# Tuning a minibinder through paired mutations

The target was a dinitrogenase iron-molybdenum cofactor biosynthesis domain-containing protein from Chromatiaceae.

Target sequence: MLHPNQFQVMEAWVAFQLNPVPIQTDLDGAFNAFALMDAASCFLLSSAFIATGQGEMMDAEARHVLEEAWSHKQAWPQKLIISVGHHASRLVAESSKLGIDVIEVPEDALQPLIQEARDSFAAHFAAGRLH

Starting binder: MIKITAEEFKEKVIEKLKEKGIDEIYDVLEDPDIEVIFETLLKKENSASLSYAMVDKKGNQYSLTALLSEKGTILVMLSKLIDGKSEIYAATFN

In silico complex, binder last:
Amino acid sequence: MLHPNQFQVMEAWVAFQLNPVPIQTDLDGAFNAFALMDAASCFLLSSAFIATGQGEMMDAEARHVLEEAWSHKQAWPQKLIISVGHHASRLVAESSKLGIDVIEVPEDALQPLIQEARDSFAAHFAAGRLH
Amino acid sequence: MIKITAEEFKEKVIEKLKEKGIDEIYDVLEDPDIEVIFETLLKKENSASLSYAMVDKKGNQYSLTALLSEKGTILVMLSKLIDGKSEIYAATFN
Repeated sequence: MLHPNQFQVMEAWVAFQLNPVPIQTDLDGAFNAFALMDAASCFLLSSAFIATGQGEMMDAEARHVLEEAWSHKQAWPQKLIISVGHHASRLVAESSKLGIDVIEVPEDALQPLIQEARDSFAAHFAAGRLH
Repeated sequence: MIKITAEEFKEKVIEKLKEKGIDEIYDVLEDPDIEVIFETLLKKENSASLSYAMVDKKGNQYSLTALLSEKGTILVMLSKLIDGKSEIYAATFN
């Protein structure tokens, strides 16, 4: 189990899907929200809305999300942590080009880091949300 | 398709976030730099969404993510870190 207290700020980022179910829209179908989070602070450094039909961020989107996350402290992390089975091949490739060590862990090992963000996000879209 | 100004886009985002009672976003969205961000979003033709990092004069950290579709779908998410507390706010509208 990974816990925020195990990390220094900007030591490790976590990449994960924020939304538990697809975000439905009236005109454009469904989207997923992908986020980069600082493991120590649990702050979402950057994110992207990606159409479900696209599947994952493409190269340009991944570079943008990484660069905006970088801009908070002008630093890259040592590690990018993702769950086994998370489909983020372009993000992994772009991160590796930057010298970031990409580490896969079981999904349940991430829960102490990401569960509050997922719960908070779902509350905005489940409880009387705007559609 | 959608033809709106950066000011109109900002007003739509503010209106939706007011419905959620999110007071902190008003200070961020009233910052002059935020209109430049919305203008950038409106000019991107190859991006599905855009994320923007911000740190205010007090040292509070924000990240704003938005998507504007050709058909008028708007998705926004604001994450903030104030006094070590991380919070997320999100809204959609068409």

All structures and binding effects came from computer-modelled interfaces, not from measurements.

## Trial 1

The starting binder, the first reference, was changed by T to H at position 65 and L to I at position 75. T65 had hydrogen-bonded to target S47, and L75 had touched target F31 and F49. What followed for predicted binding was no net effect, so neither mutation was kept. H65 still bonded to that serine and I75 still met both rings, which probably preserved their roles.

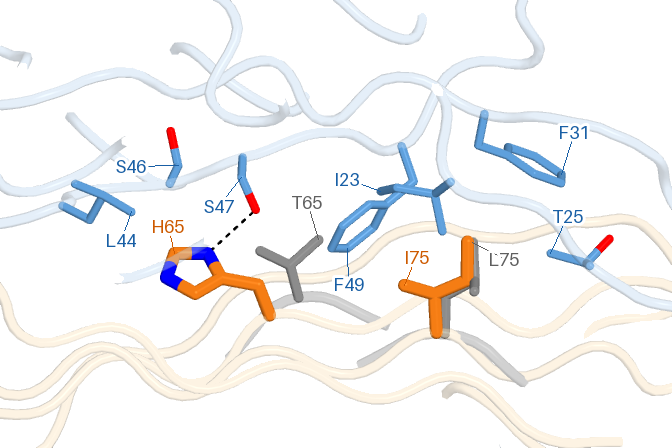
T to H at 65 and L to I at 75, with old side chains gray, new ones orange and target residues, including F31, S47 and F49, blue. Throughout, dashed lines are the polar contacts of just the one model drawn; some don't hold up in repeat predictions, and the text doesn't count them.

## Trial 2

A to V at position 48 came with S to D at position 51. A48 had no lasting partner, while S51 had hydrogen-bonded to target S47 and H64. With these introduced, binding was predicted to weaken. V48 stayed free, and D51 lost both bonds and lay against target E68, suggesting repulsion between like charges.

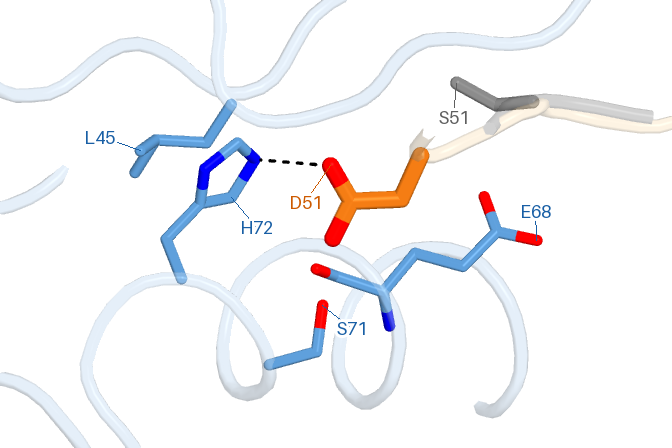
S to D at 51 near target E68 and H72, with the old binder overlaid on the new pose.

## Trial 3

The mutations were A to V at position 53 and I to S at position 88. A53 had met target E68 and H72, and I88 had nestled against target L44, A117 and F121. The computed annotation was affinity-reducing. V53 kept its partners, but S88 lost the leucine and alanine, so reduced hydrophobic packing was a likely cause.

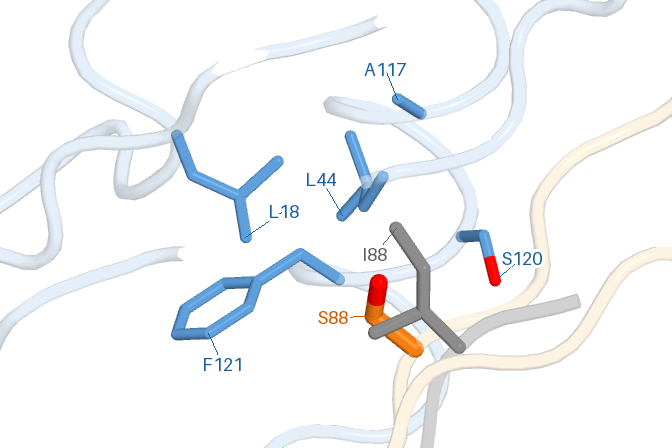
I to S at 88 beside target L44, A117 and F121.

## Trial 4

S to V at position 49 accompanied K to I at position 80. S49 had bonded to the backbone of target F49, and K80 had grazed target F43. Modelling suggested a binder about as potent as the reference. V49 lost steady contact and I80 remained peripheral, so the serine's bond appeared dispensable.

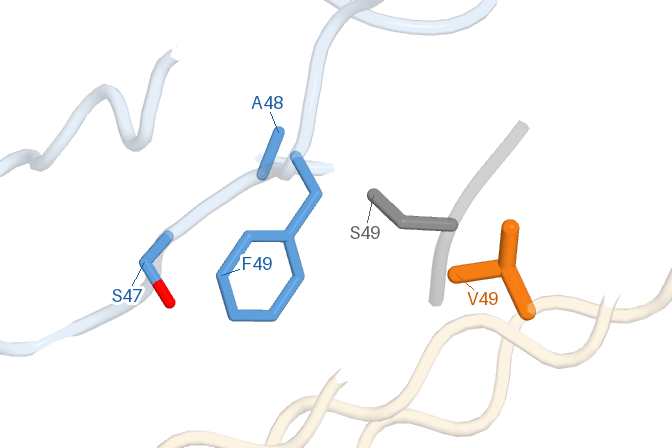
S to V at 49 near target S47, A48 and F49.

## Trial 5

The binder was changed by N to D at loop position 46 and A to V at position 48. Neither old residue had steadily touched the target. Predicted binding stayed about level. The replacements found no partners either, which probably explained the indifference.

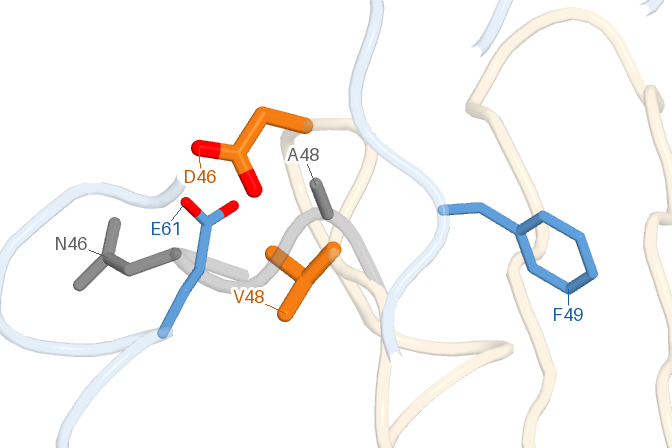
N to D at 46 and A to V at 48, with target F49 and E61.

## Trial 6

Next came S to W at position 63 and I to H at position 88. S63 had bonded to the backbone of target L45, and I88 had rested on target L44, A117 and F121. Once these were introduced, modelled binding weakened. W63 traded its backbone bond for contacts with target F43 and H72, while H88 put a polar ring on the hydrophobic patch. Either could have been costly.

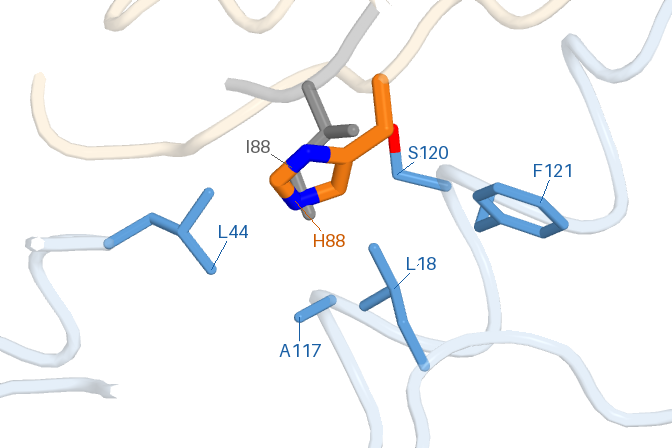
I to H at 88 among target L44, A117, S120 and F121.

## Trial 7

A to V at position 48 was paired with Y to F at position 89. A48 had been unengaged, and Y89 had leaned on target H124. The pair was predicted to be affinity-enhancing and entered the reference. V48 reached target E61, F89 only brushed the histidine, and binder K12 and A91 gained target L130 and A126, respectively. V48 had brought no gain in earlier pairings, hinting at F89 or the combination.

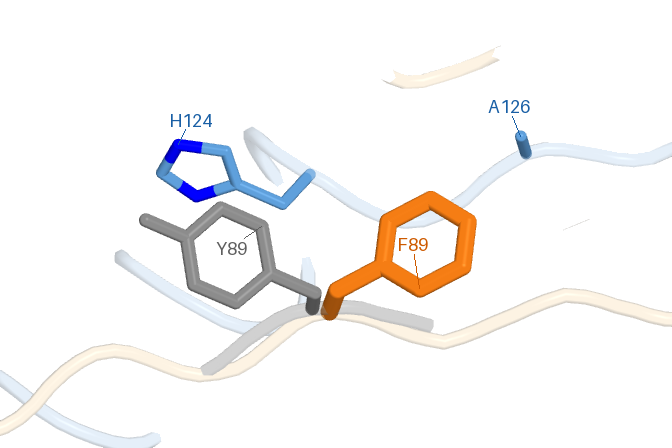
Y to F at 89 near target H124 and A126.

## Trial 8

Q to I at position 61 joined L to F at position 67. Q61 had touched target F43 and bonded to target H72, while L67 had met target F31 and F49. The model rendered this binder less potent. F67 kept both aromatic partners, but I61 could not make the hydrogen bond, a possible source of the loss.

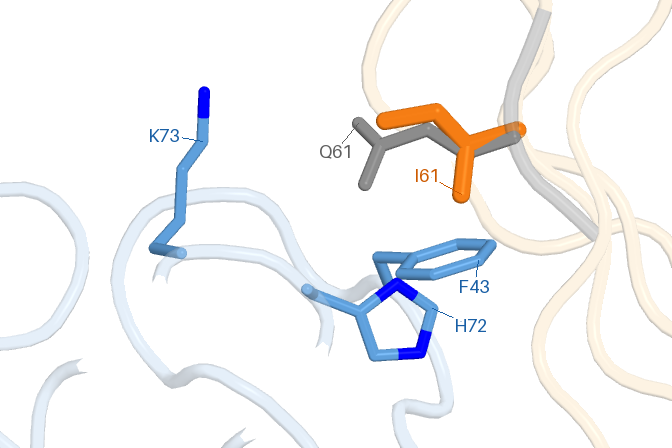
Q to I at 61 beside target F43, H72 and K73.

## Trial 9

The binder received S to H at position 79 and N to I at position 94. S79 had bonded to the backbone of target L44, and N94 had contacted target L27 and L130. What followed was a predicted impairment. H79 lost the bond, I94 disengaged and the binder shifted, perhaps because histidine was too bulky so near the target's backbone.

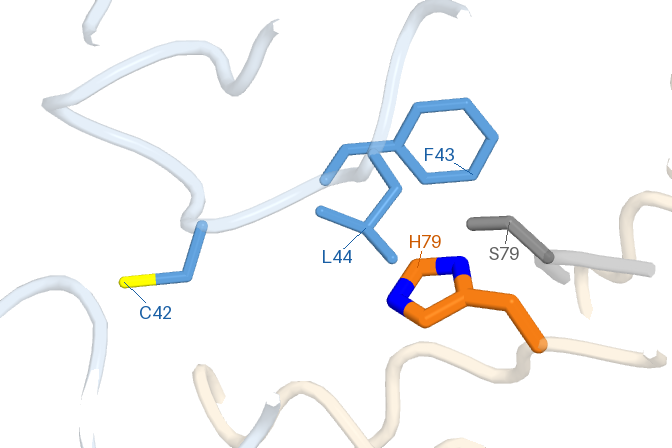
S to H at 79 beside target C42, F43 and L44.

## Trial 10

L to F at position 42 came with N to D at position 46, neither site having held a steady contact. With both introduced, binding was predicted to improve, and this became the reference. The binder shifted, F42 settled against A60, E61 and H64 on a target helix, and binder K44 formed a salt bridge with target E61. Since D46 stayed free, the ring's greater reach was the likelier cause.

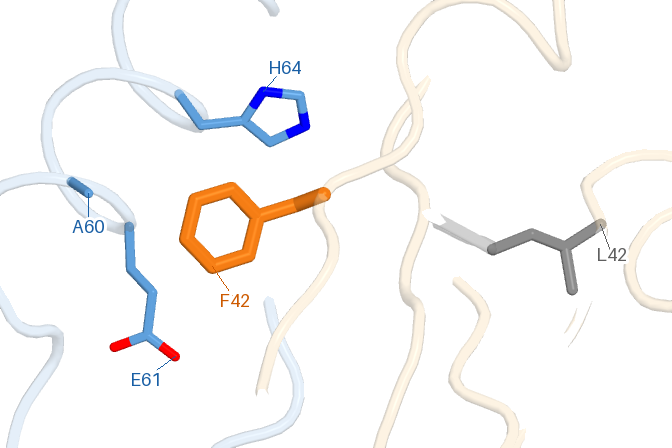
L to F at 42 by target A60, E61 and H64, with the old binder overlaid on the new pose.

## Trial 11

The mutations were L to W at position 81 and S to A at position 86. L81 had touched target F43, and S86 had bonded to the target backbone at C42 and L44. The computed annotation was strongly affinity-reducing. W81 added target V9, S41 and K73, but A86 lacked the bonding hydroxyl. Lost bonds or crowding may have outweighed the wider contact.

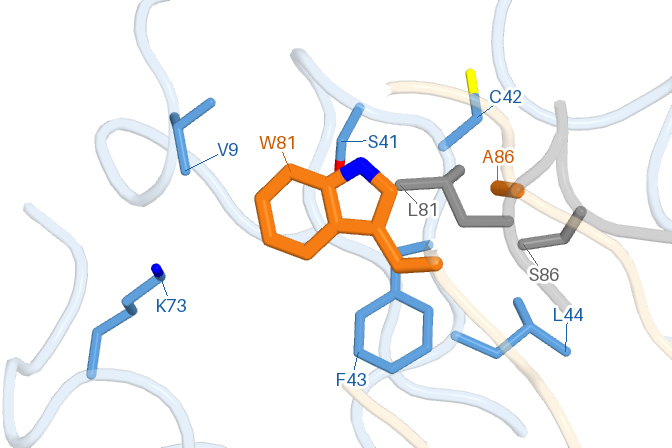
L to W at 81 and S to A at 86 around target C42, F43 and L44.

## Trial 12

L to H at position 81 and S to G at position 86 altered the same contacts with target C42, F43 and L44. Modelling indicated a far less potent binder. H81 touched target S41 and F43, G86 made neither backbone bond, and binder F42 left the target helix. Both trials at this pair of sites removed the serine, implicating it without isolating it.

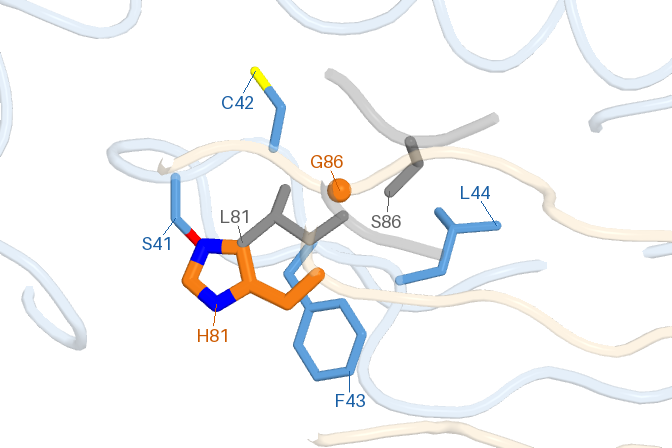
L to H at 81 and S to G at 86 along target S41 to L44.

## Trial 13

The binder was changed by E to D at position 87 and F to L at position 89. The old residues had only skimmed target S120 and H124, respectively. No net effect on binding was predicted, and the reference stood. D87 gained a hydrogen bond to that serine, perhaps offset by contacts lost at binder F93 and N94.

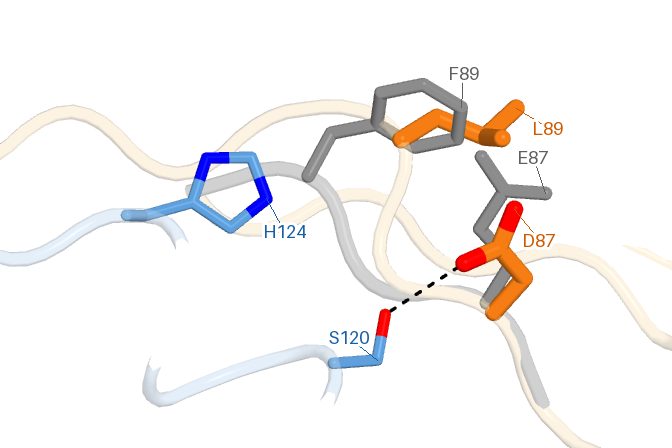
E to D at 87 and F to L at 89 near target S120 and H124.

## Trial 14

L to Q at position 67 accompanied K to A at position 85. L67 had lain against target F49, and K85 against target E116. With these in place, expected binding weakened. Both contacts survived, and Q67 added a bond to the phenylalanine's backbone. A polar amide may have suited the aromatic surface poorly, or the lysine's charge may have been missed.

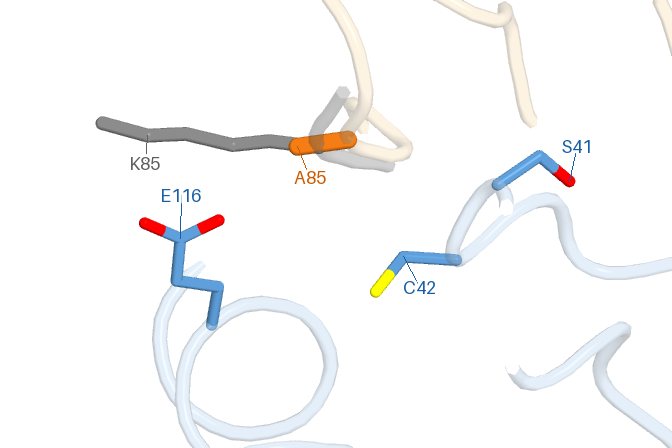
K to A at 85 with target S41, C42 and E116.

## Trial 15

Next came K to R at position 71 and I to V at position 88. K71 had touched target L27 and D28, while I88 had packed against target L18, S120 and F121. The prediction was strongly affinity-reducing. R71 gained a salt bridge to target D28, and V88 met target L44, A117 and F121. These contacts did not explain so large a drop.

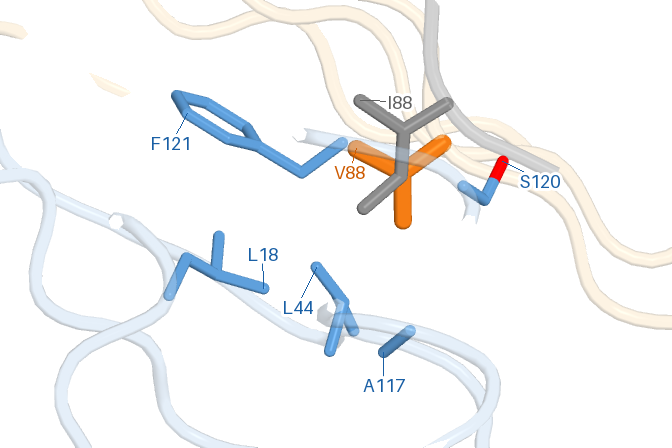
I to V at 88 among target L18, L44, A117 and F121.

## Trial 16

S to P at position 51 was paired with G to A at position 84. S51 had bonded to the backbone of target S47, and G84 had grazed target S41 and C42. The model rendered the binder much less potent. P51 lost the bond and touched target H64 and E68, while A84 stayed marginal. Proline, which lacks a backbone NH, plausibly disturbed the binder's strand.

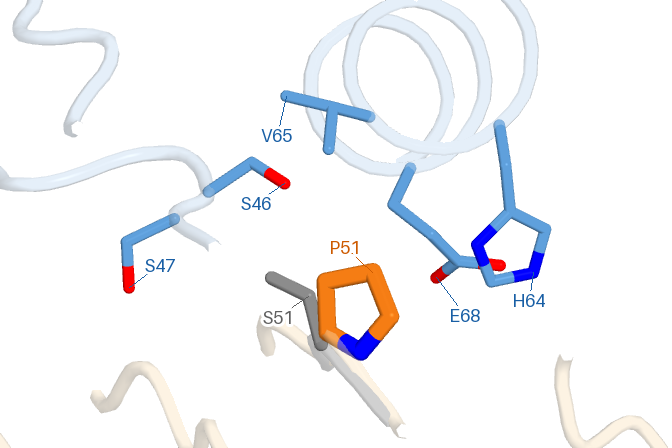
S to P at 51 near target S47, H64 and E68.

## Trial 17

The binder received L to A at position 67 and K to L at position 71. L67 had met target F49, and K71 target L27 and D28. A large predicted impairment followed. Those partners remained, but the binder shifted and its F42 lost the target helix. Thinner packing at 67 or loss of positive charge beside the aspartate could have contributed.

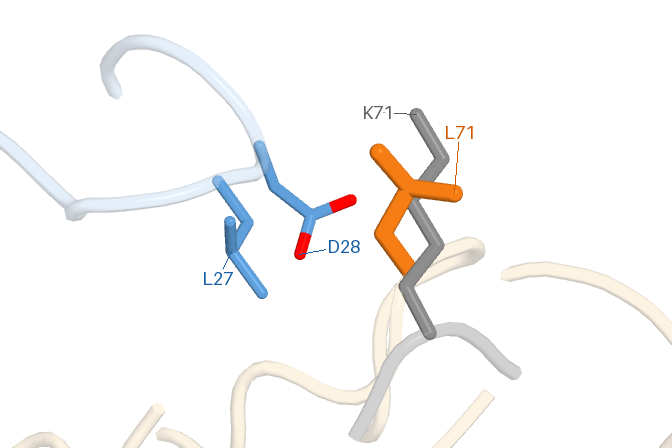
K to L at 71 beside target L27 and D28.

## Trial 18

K to Q at position 43 joined M to V at position 77. K43 had lacked a stable partner, and M77 had touched target L18 and F121. Once these were introduced, computed binding improved, and both entered the reference. Q43 stayed free, V77 met target F49 and F121, and binder F38 gained target E67 and E68. Compact, strand-favoring valine may have let the sheet seat better, though its effect was not isolated.

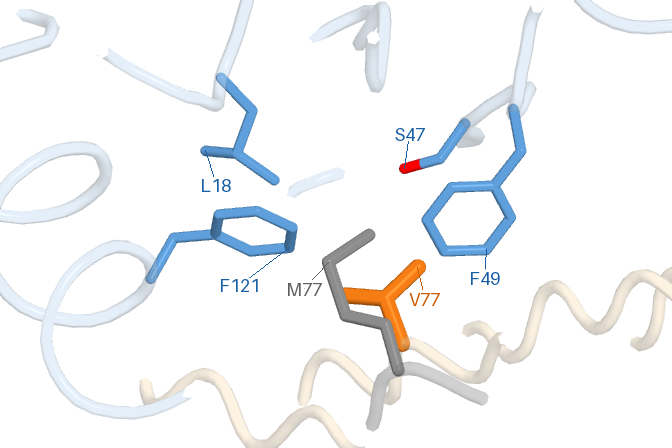
M to V at 77 among target L18, F49 and F121.

## Trial 19

The mutations were L to V at position 81 and A to F at position 91. L81 had covered target S41 and F43, while A91 had no regular contact. The computed annotation was affinity-reducing. F91 reached target G128, but V81 lost target S41, suggesting that valine was too short there.

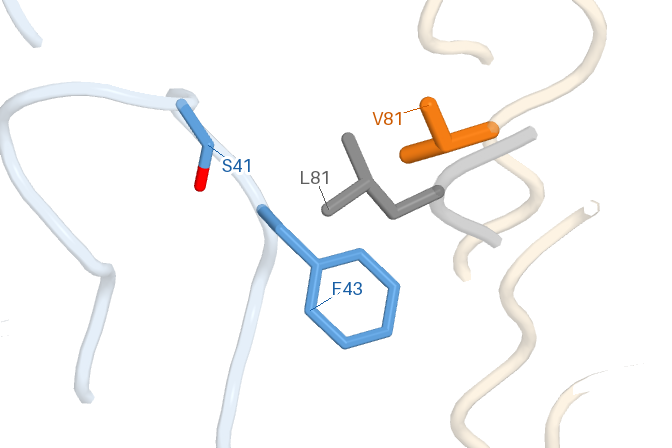
L to V at 81 beside target S41 and F43.

## The resulting design and its lessons

The best design came from trial 18 and was predicted to bind far better than the start. It carried V48 and F89 from trial 7, F42 and D46 from trial 10, and Q43 and V77 from trial 18.

Final binder: MIKITAEEFKEKVIEKLKEKGIDEIYDVLEDPDIEVIFETLFQKEDSVSLSYAMVDKKGNQYSLTALLSEKGTILVVLSKLIDGKSEIFAATFN

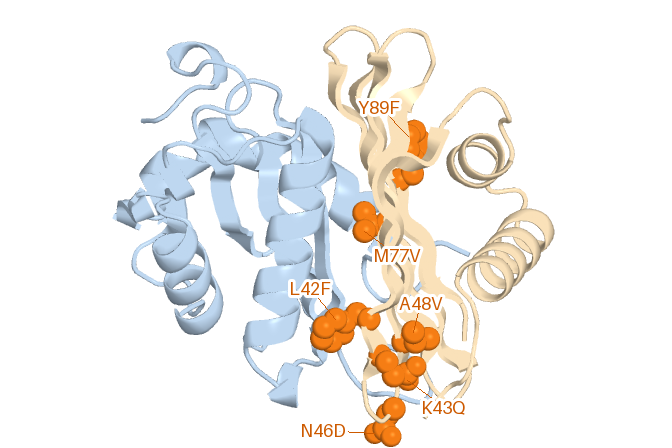
The final complex, with the target pale blue, the binder pale orange and mutated side chains as orange spheres.

Because mutations came in pairs, preferences at single positions remained inferences. The predictions favored an aliphatic binder face, with L67, L75 and V77 against target F49, L81 against target F43, and I88 against target L44 and A117. Along the target helix bearing E61 and H64, they favored an aromatic ring at binder position 42 with a positive K44 nearby.

They also favored keeping small hydroxyl side chains at binder positions 63, 79 and 86 to bond with the target backbone from C42 to L45, and lysine at 71 beside target D28. They argued against aspartate or proline at binder position 51, bulky rings at 63 or 79, and changes of size or polarity at 67, 81 or 88, even when the replacement added contacts.